The target is a DUF3572 domain-containing protein from an unclassified Shinella, possibly a single domain of it: MKSQKDTAAGQDADATAVAILGWLAGEPELLSRFLALTGVSPAEVRSAVNDPGFLAGLLDFLMSHEPTLIAFSEATGIAPEAVVNAHSILSGPFGGGDV

The starting binder is an antibody Fv: VH: QVQLPESGPRLVKPSETLSLTCSVSGESISLSKSEWTWIRQHPGKGLEWIGNIDSRGRTNYSPSLKTRLTISIDTSKNQFYLRLNSATAADTAVYYCARSDADSEDSSSSPGIMDVWGQGTTVTVSS VL: DIVMTQSPLSLPVTPGEPASISCRSSQSSSDLLLFLNLDWYLQKPGQSPQLLIYLASLRASGVPDRFSGSGSGTYFTLKISRVEAEDVGVYYCMQWLHLPPTFGQGTKVEIK

Predicted structure:
Amino acid sequence: MKSQKDTAAGQDADATAVAILGWLAGEPELLSRFLALTGVSPAEVRSAVNDPGFLAGLLDFLMSHEPTLIAFSEATGIAPEAVVNAHSILSGPFGGGDV
Amino acid sequence: QVQLPESGPRLVKPSETLSLTCSVSGESISLSKSEWTWIRQHPGKGLEWIGNIDSRGRTNYSPSLKTRLTISIDTSKNQFYLRLNSATAADTAVYYCARSDADSEDSSSSPGIMDVWGQGTTVTVSS
Amino acid sequence: DIVMTQSPLSLPVTPGEPASISCRSSQSSSDLLLFLNLDWYLQKPGQSPQLLIYLASLRASGVPDRFSGSGSGTYFTLKISRVEAEDVGVYYCMQWLHLPPTFGQGTKVEIK
């Protein structure tokens, strides 16, 4: 079974998750809250982007709070559906397991 | 509470080795997740990163200096060191040590977030 | 090496007014979006540099909330909402995404 990270759909899902992190760079209160929630230290963020759990956490963070998801979508042009789809891919049977 | 005084000779002759010590107080280097960094500032100019070292002795060096540069650590003395061989006038600067936040699993990646700095020591390289 | 270009290089201000400093990276924005490794430092006259902002927008401990950082892509901004006399000094951005970490050339903020 191929890893979700090694398919085109998995790579698109990773890119969507990374776009969330890029957007959070301009949202200090949200960024702080995300790091506190996940326990990731500031210095660890660079290596954490290679962790599928961290990427799934970025998607969860947006999906758990609709106003944040909408703010992200308006700022980046990435549809809320793309975030939901990326989460499904990274959390599905091929991506590592059910959420 | 963490302090990082720099020390070493203030005058170095060209072609000799520039050697500095950073003494760490208020924190144990051996127990710390931090990385320990050297930075310099040329007269009237901005800041230049030199290199860093972690508690296990793993280093990153500025590519422009790496052929002349050694950074080392002595956890029993709670100190880390800078040696820059073959000094020239271009090495005249204020030298700072700093503590940086670190990713303990990727020492090649964490020279930033320098939340504690030493007071700086001026080194002049002159005949 | 990644070049960090600051603007302006000299910024005379009146106390109580806002100030804005920009920092631009020579590197592609896609790499910077993966690793948000941008700091801002202040070097007050006669002092060592001190950390103000990390991860582009997070204030270091003890930094007043009149300081804010933002950015996207290769362009980053430090803002001071109301400048105080104690804010004078040279401001540096620094990227640490790619080795070697590199500083901007500095922006000198001074009272008019």
């Amino acid at each position: 079974m191929k890893s979700q990270k090694d398919t085109a759909a998995g790579q698109d899902a990773d890119a969507t998750a990374v776009a969330i992190l890029g957007w959070l760079a301009g949202e200090p209160e949200l960024l702080s809250r995300f790091l506190a929630l996940t326990g990731v230290s500031p210095a660890e963020v660079r290596s954490a982007v290679n962790d599928p759990g961290f990427l799934a956490g970025l998607l969860d963070f947006l999906m758990s709070h609709e106003p944040t998801l909408i703010a992200f979508s308006e700022a980046t042009g990435i549809a809320p559906e793309a975030v939901v789809n990326a989460h499904s891919i990274l959390s599905g049977p091929f991506g590592g397991g059910d959420v | 509470q963490v302090q990082l005084p720099e020390s070493g000779p203030r005058l170095v002759k060209p072609s000799e080795t520039l050697s500095l010590t950073c003494s760490v107080s208020g924190e144990s280097i051996s127990l710390s997740k931090s990385e320990w960094t050297w930075i310099r500032q040329h007269p009237g100019k901005g800041l230049e990163w030199i290199g860093n070292i972690d508690s296990r002795g793993r280093t990153n060096y500025s590519p422009s200096l790496k052929t002349r540069l050694t950074i080392s650590i002595d956890t029993s003395k709670n100190q880390f060191y800078l040696r820059l061989n073959s000094a020239t006038a271009a090495d005249t600067a204020v030298y700072y040590c700093a503590r940086s936040d670190a990713d303990s699993e990727d020492s090649s990646s964490s020279p930033g977030i320098m939340d504690v700095w030493g007071q700086g020591t001026t080194v002049t390289v002159s005949s | 090496d990644i070049v960090m270009t600051q603007s302006p290089l000299s910024l005379p201000v009146t106390p109580g007014e806002p100030a804005s400093i920009s920092c631009r990276s020579s590197q592609s924005s896609s790499d910077l979006l993966l690793f948000l490794n941008l700091d801002w430092y202040l070097q007050k006259p006669g002092q060592s540099p001190q950390l103000l902002i990390y991860l582009a927008s997070l204030r270091a401990s003890g930094v007043p909330d009149r300081f804010s950082g933002s950015g996207s892509g290769t362009y980053f901004t430090l803002k001071i909402s109301r400048v105080e006399a104690e804010d004078v000094g040279v401001y540096y951005c620094m990227q640490w995404l790619h080795l070697p970490p590199t500083f901007g050339q500095g922006t000198k903020v001074e009272i008019k």

The site is largely helical. The light chain covers a nonpolar patch at target Ala25, Pro28, Leu31 and Pro42, while both CDR3 loops meet a more polar stretch, from target Ala43 through Glu44 and Arg46 to Ser47. Numbering is sequential along each chain, and the baseline is the best design so far. All structures and outcomes are predictions of the interface, with no experiment behind them.

Round 1 makes light-chain L33M, F35E, N37Q and S57M, and the predicted interaction suffers badly. No reliable pose emerges. Of the original residues, only Ser57 has steady contacts, resting on target Pro28 and hydrogen-bonding to the target Ala25 backbone. Methionine lacks its hydroxyl, but with four edits the blame cannot be assigned.

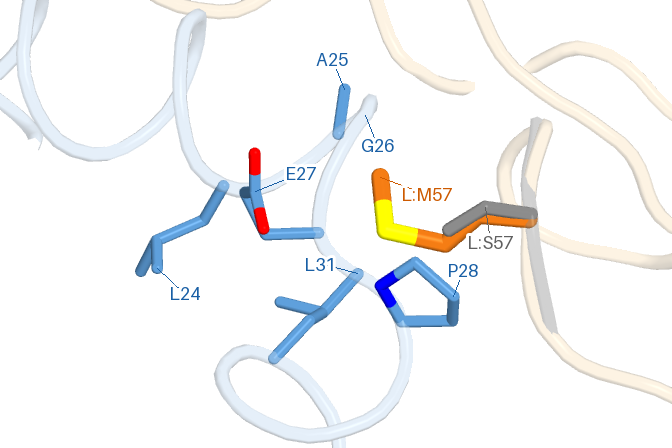
Light-chain S57M, laid onto the earlier pose near target Ala25 and Pro28, with the old side chain gray, the new one orange and the target blue. Each close-up shows one of several predicted models, with close polar atoms joined by dashes; only those that persist from model to model count as bonds in the text.

Round 2 combines heavy-chain S110W with light-chain L36M, L55M and S57M, and modelled binding trails the baseline by far. The placement is again uncertain. Light-chain Leu36 had covered target Ala25, and Leu55 target Leu31 and Pro42, so flexible methionines may fit this patch less well. Both rounds so far also share S57M, which is never tested alone.

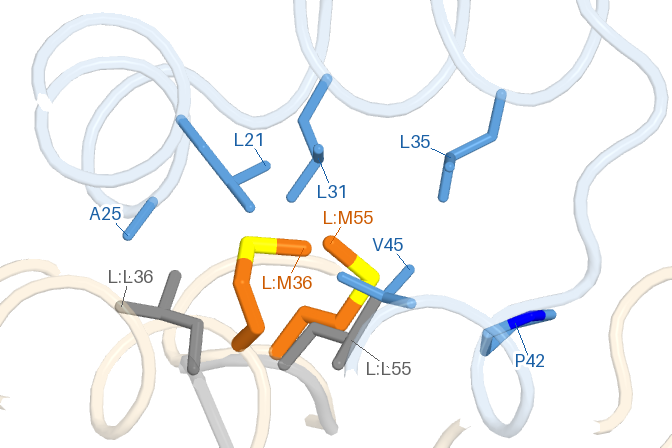
Light-chain L36M and L55M, laid onto the earlier pose near target Ala25, Leu31 and Pro42.

Round 3 takes light-chain F35E alone, and computationally the binder compares very unfavorably with the baseline. It finds no dependable pose. Phe35 has no steady target contact in the starting model, so the contacts do not explain this. Perhaps the ring supports CDR-L1, or a charge is unwelcome near the nonpolar patch. This edit could by itself account for round 1.

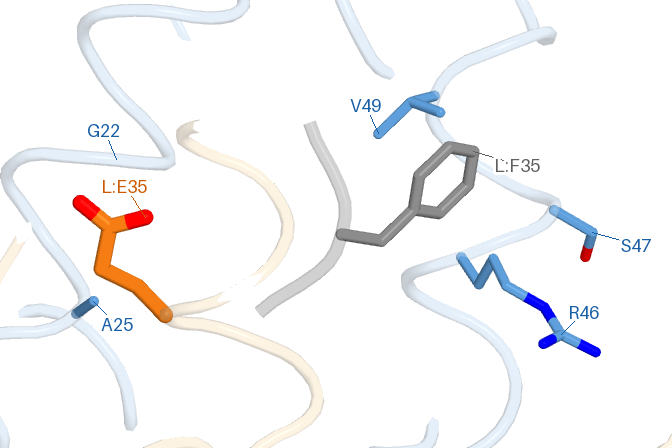
Light-chain F35E, laid onto the earlier pose near target Ala25 and Arg46.

In round 4 the binder takes on light-chain N37Y, and its engagement will likely be enhanced. Asn37 only grazed target Arg46, whereas tyrosine lies against it and hydrogen-bonds to the backbones of target Pro42 and Arg46. The longer aromatic side chain seems to span a gap that asparagine could not. Light-chain Leu33 also reaches that arginine, although heavy-chain Asp101 loses its hydrogen bond to target Ala43. This becomes the baseline.

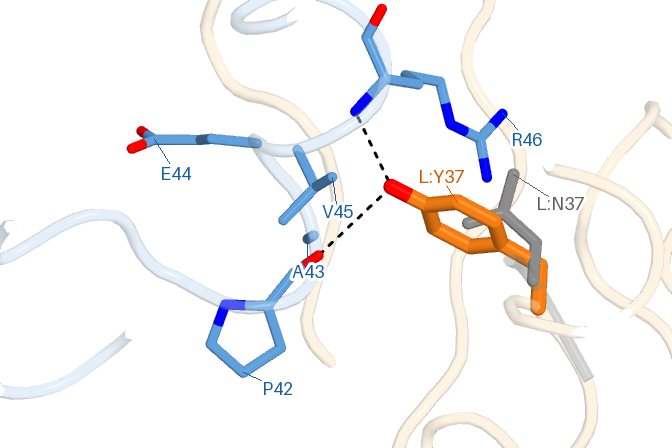
Light-chain N37Y beside target Pro42, Val45 and Arg46.

Round 5 tests heavy-chain S109I with light-chain F35L, Y37I and L58Y, and the computed verdict is strongly detrimental. The binder adopts a different pose. In the baseline, light-chain Phe35 now rests on target Leu21, Gly22 and Ala25, while leucine in its place meets Ala19, Gly22 and Trp23. Light-chain Ile37 touches target Leu21 and has none of the tyrosine's hydrogen bonds. Losing both CDR-L1 rings plausibly unseats the loop, though the other edits may contribute.

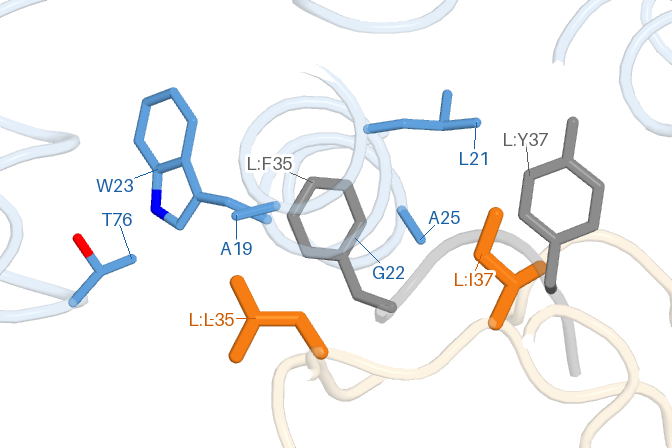
Light-chain Y37I and F35L near target Leu21, Gly22 and Trp23, with the old binder laid onto the new pose.

Round 6 brings heavy-chain D101F with light-chain L33M, L34G and L97W, and the predicted interaction benefits. Light-chain Met33 lies on target Leu21, where leucine had met Arg46 and Val49. Light-chain Trp97 keeps the backbone hydrogen bond to target Arg46, and heavy-chain Phe101 only brushes target Ala43.

Elsewhere, light-chain Asp31 gains a salt bridge to target Arg46 and heavy-chain Ser104 a backbone hydrogen bond to target Glu44, while light-chain Tyr37 loses its bond to target Pro42. Glycine may let CDR-L1 resettle, but no edit can be credited individually. All four carry forward.

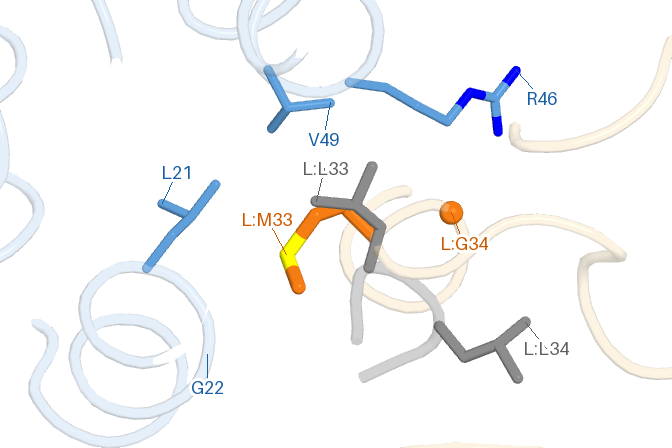
Light-chain L33M and L34G near target Leu21, Arg46 and Val49.

Round 7 tries heavy-chain S107D with light-chain L32D and M33L, and modelled binding resembles the baseline's. Light-chain residue 32 gives up a nonpolar contact with target Val18 for a salt bridge to Arg46, but light-chain Asp31 loses its own bridge, which looks like an even trade. Leucine at 33 still covers target Leu21. The baseline stays.

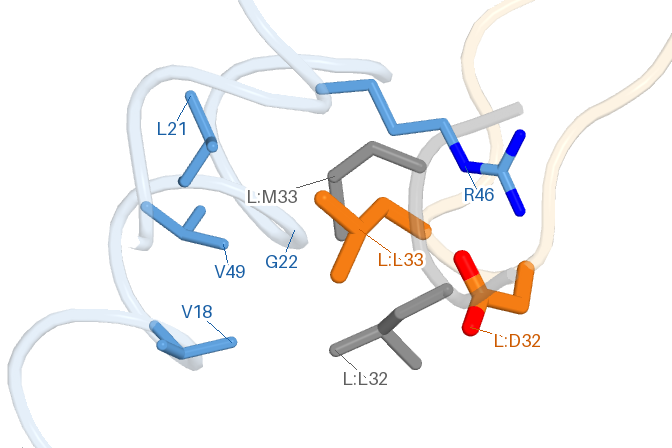
Light-chain M33L and L32D near target Val18, Leu21 and Arg46.

Round 8 makes heavy-chain S34Y, and computationally the variant binds less well than the baseline. Neither residue at this CDR-H1 position holds a steady contact with the target, so any cost of the added bulk is presumably indirect.

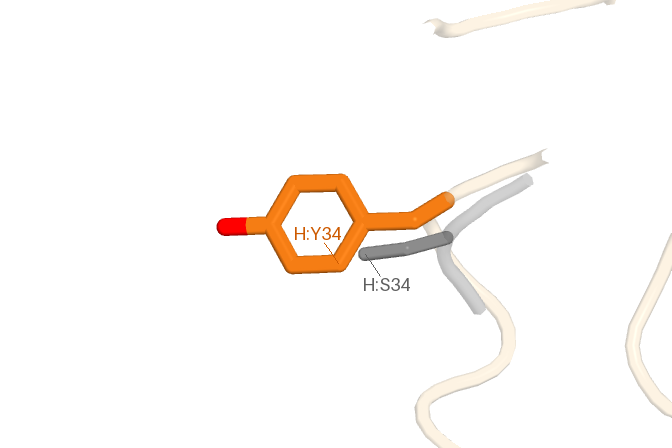
Heavy-chain S34Y, with no target residue close enough to draw.

With heavy-chain S100V in round 9, engagement will likely be severely impaired. The model cannot place the binder with confidence, although Ser100 had no steady target contact to lose. It sits at the base of CDR-H3, where a branched, nonpolar side chain might distort the loop.

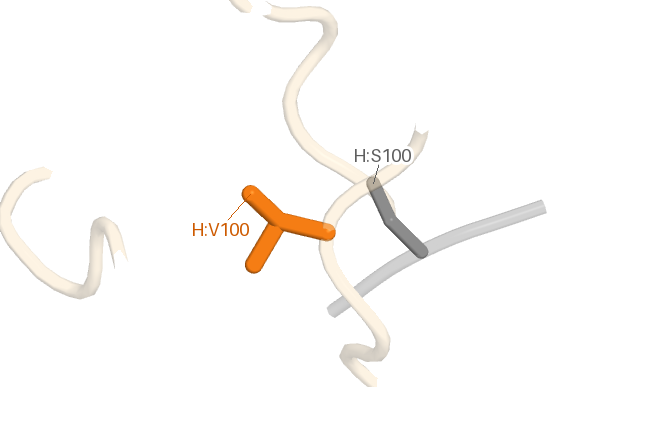
Heavy-chain S100V, with no target residue within drawing range.

Round 10 combines heavy-chain S100V and S107D with light-chain M33L, and the predicted verdict is heavily detrimental. Once more there is no trustworthy pose. The latter two edits were tolerated in round 7, so the valine is the likely cause.

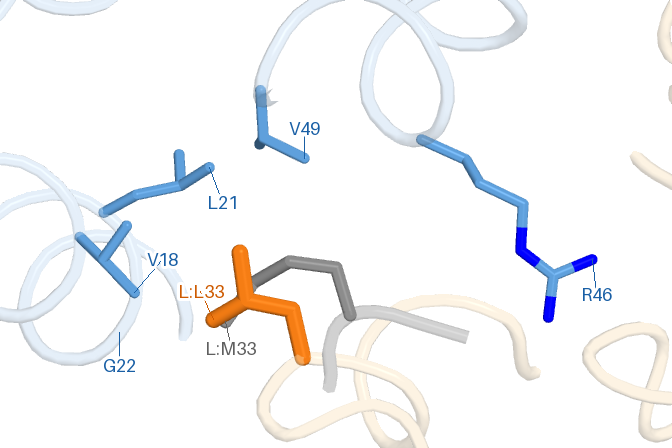
Light-chain M33L near target Val18 and Leu21.

Round 11 isolates heavy-chain S107D, and the predicted interaction is essentially unaffected. Neither serine nor aspartate engages the target steadily from this part of CDR-H3, and the baseline is unchanged.

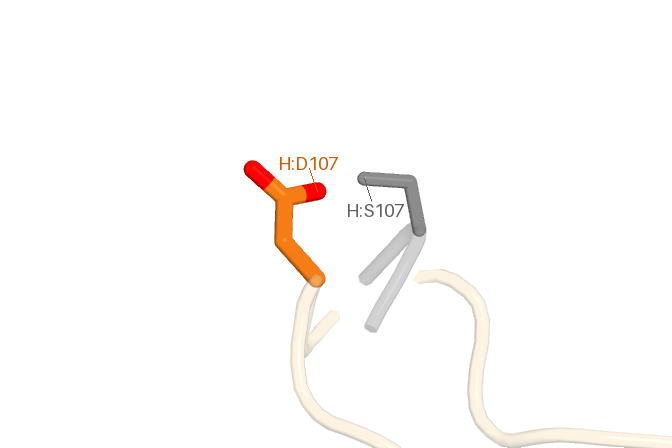
Heavy-chain S107D, with no target residue near enough to show.

Round 12 joins heavy-chain L31N and S107D with light-chain S29L, and modelled binding surpasses the baseline's. None of the new side chains makes a steady target contact, so the effect appears indirect. Heavy-chain Lys33 gains a hydrogen bond to the target Gly39 backbone, heavy-chain Asp103 shifts its packing from target Glu44 to Arg46, and light-chain Met33 reaches target Val18. The light-chain Asp31 salt bridge disappears. Since S107D was neutral alone, one or both of the other edits probably matter. All three enter the baseline.

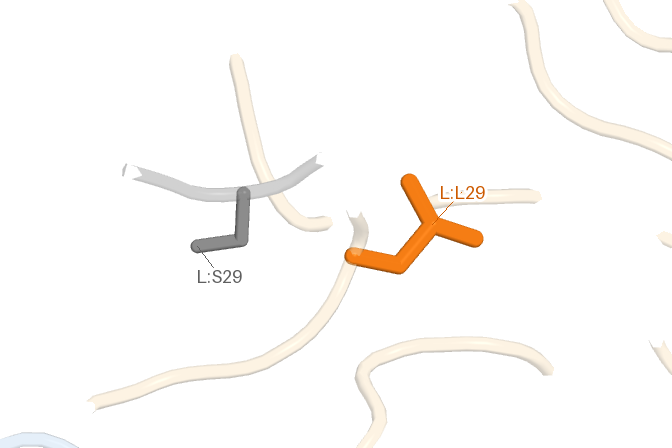
Light-chain S29L, with the old binder laid onto the new pose and no target residue close enough to draw.

Round 13 makes light-chain F35S, and computationally the variant binds far less favorably than the baseline. No convincing pose remains. By now Phe35 nestles among target Leu21, Ala25, Leu31 and Val45, and a small polar serine would presumably leave that hydrophobic surface uncovered.

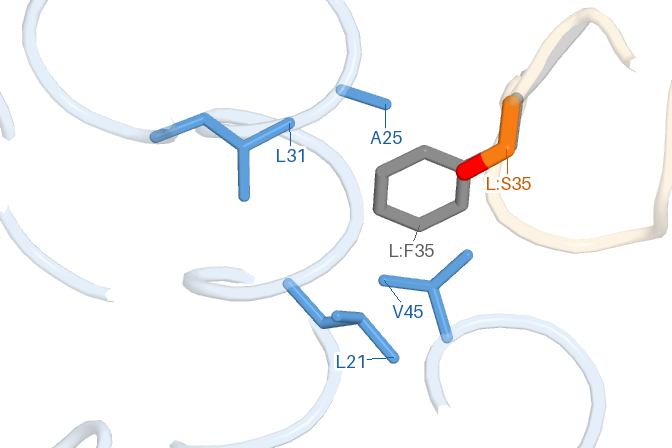
Light-chain F35S, laid onto the earlier pose among target Leu21, Ala25, Leu31 and Val45.

In round 14 the binder takes on heavy-chain D103L with light-chain F35A, L55F and L58V, and its engagement will likely be greatly impaired. The pose is unresolved. Leucine would relieve the like-charge pairing of Asp103 with target Glu44, but forfeit its hydrogen bond to target Ser47. The light-chain edits reshape contacts with target Pro28, Leu31 and Val45, and given round 13, losing the Phe35 ring may be explanation enough.

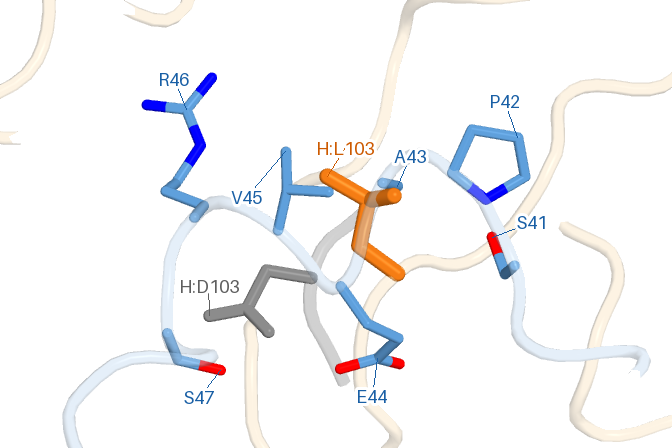
Heavy-chain D103L, laid onto the earlier pose near target Glu44, Arg46 and Ser47.

Round 15 tests heavy-chain S104P, and the computed verdict is sharply detrimental. Serine hydrogen-bonds to target Glu44 through both backbone and side chain, whereas proline merely leans against it. Proline has neither an amide hydrogen nor a hydroxyl to donate, and it may also bend the loop, since neighboring Asp103 comes away from target Arg46.

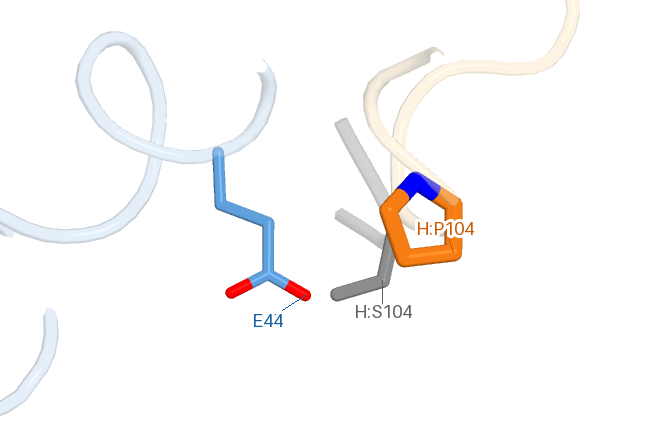
Heavy-chain S104P beside target Glu44.

Round 16 combines heavy-chain F101L and S110T with light-chain Y37F and L58I, and the predicted interaction is about the same. Light-chain Phe37 keeps the packing against target Val45 and Arg46 without the hydrogen bond, suggesting that the ring does much of the work. Light-chain Ile58 still covers target Pro28 and Leu31. On the heavy chain, Leu101 meets target Pro42, and a new backbone bond from Ala102 to target Ser41 may offset the one lost between Ser104 and target Glu44. The baseline holds.

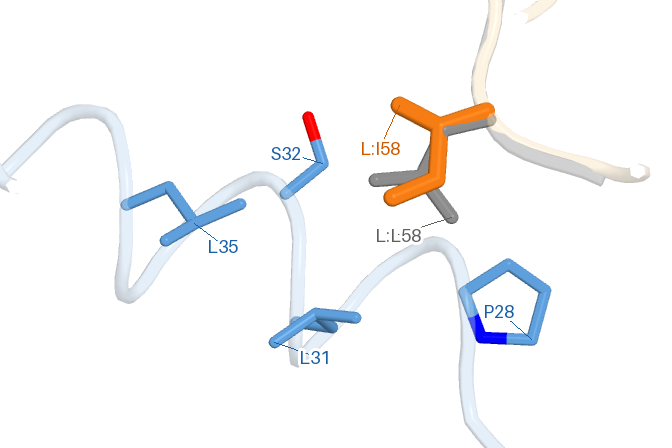
Light-chain L58I near target Pro28 and Leu31.

Round 17 makes heavy-chain A102D and S110R with light-chain Y37T and L58I, and modelled binding falls far behind the baseline's. No pose can be trusted. L58I was just tolerated, which points to the other three. Threonine removes the ring from target Val45 and Arg46, while the new aspartate would lie near target Glu44 and the new arginine near target Arg46, both potentially repulsive.

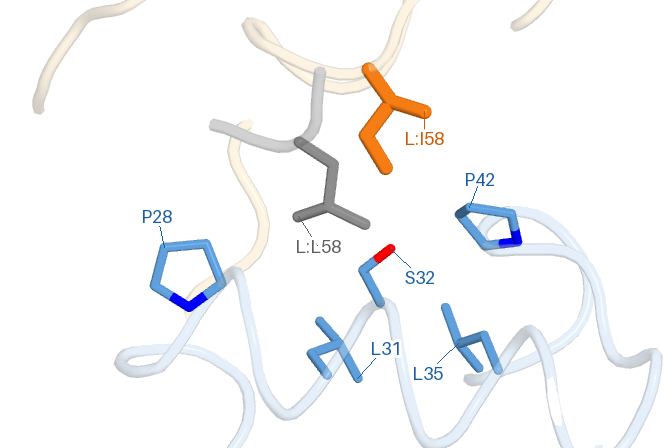
Light-chain L58I near target Pro28, Leu31 and Pro42.

The best design is the one from round 12, with a confidently modelled interface and far better predicted binding than the start. It carries heavy-chain L31N, D101F and S107D and light-chain S29L, L33M, L34G, N37Y and L97W: VH: QVQLPESGPRLVKPSETLSLTCSVSGESISNSKSEWTWIRQHPGKGLEWIGNIDSRGRTNYSPSLKTRLTISIDTSKNQFYLRLNSATAADTAVYYCARSFADSEDDSSSPGIMDVWGQGTTVTVSS VL: DIVMTQSPLSLPVTPGEPASISCRSSQSLSDLMGFLYLDWYLQKPGQSPQLLIYLASLRASGVPDRFSGSGSGTYFTLKISRVEAEDVGVYYCMQWWHLPPTFGQGTKVEIK

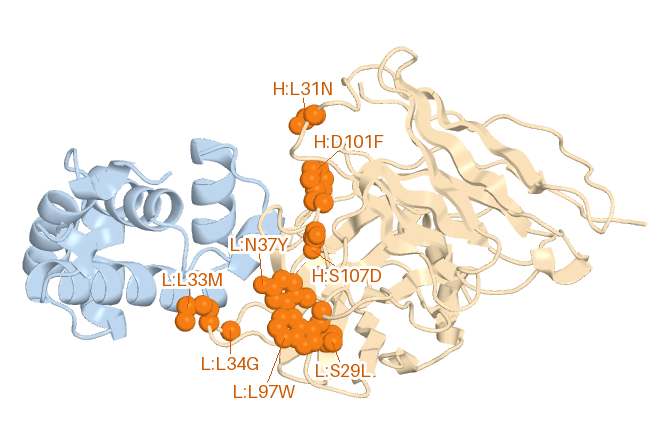
The final complex, target pale blue and binder pale orange, with side chains that differ from the start as orange spheres.

For this target, the predictions favor two light-chain aromatics: phenylalanine at 35, among target Leu21, Ala25, Leu31 and Val45, and tyrosine, or perhaps phenylalanine, at 37, against target Val45 and Arg46. Around them they favor aliphatic side chains, with light-chain methionine or leucine at 33 over target Leu21 and leucine or isoleucine at 58 over target Pro28 and Leu31.

On the polar side, they favor a hydrogen-bond donor such as serine at heavy-chain 104, facing target Glu44. The best model also has heavy-chain Asp103 bonded to target Ser47, light-chain Arg59 paired with target Glu29, and backbone bonds from light-chain Trp96 and Trp97 to target Arg46, though no round isolates their value. A salt bridge to that arginine appears optional.

The predictions argue against small or charged residues at light-chain 35, proline at heavy-chain 104 and, less certainly, nonaromatic residues at light-chain 37. They also favor keeping serine at heavy-chain 34 and 100, where larger replacements are costly even without a steady target contact.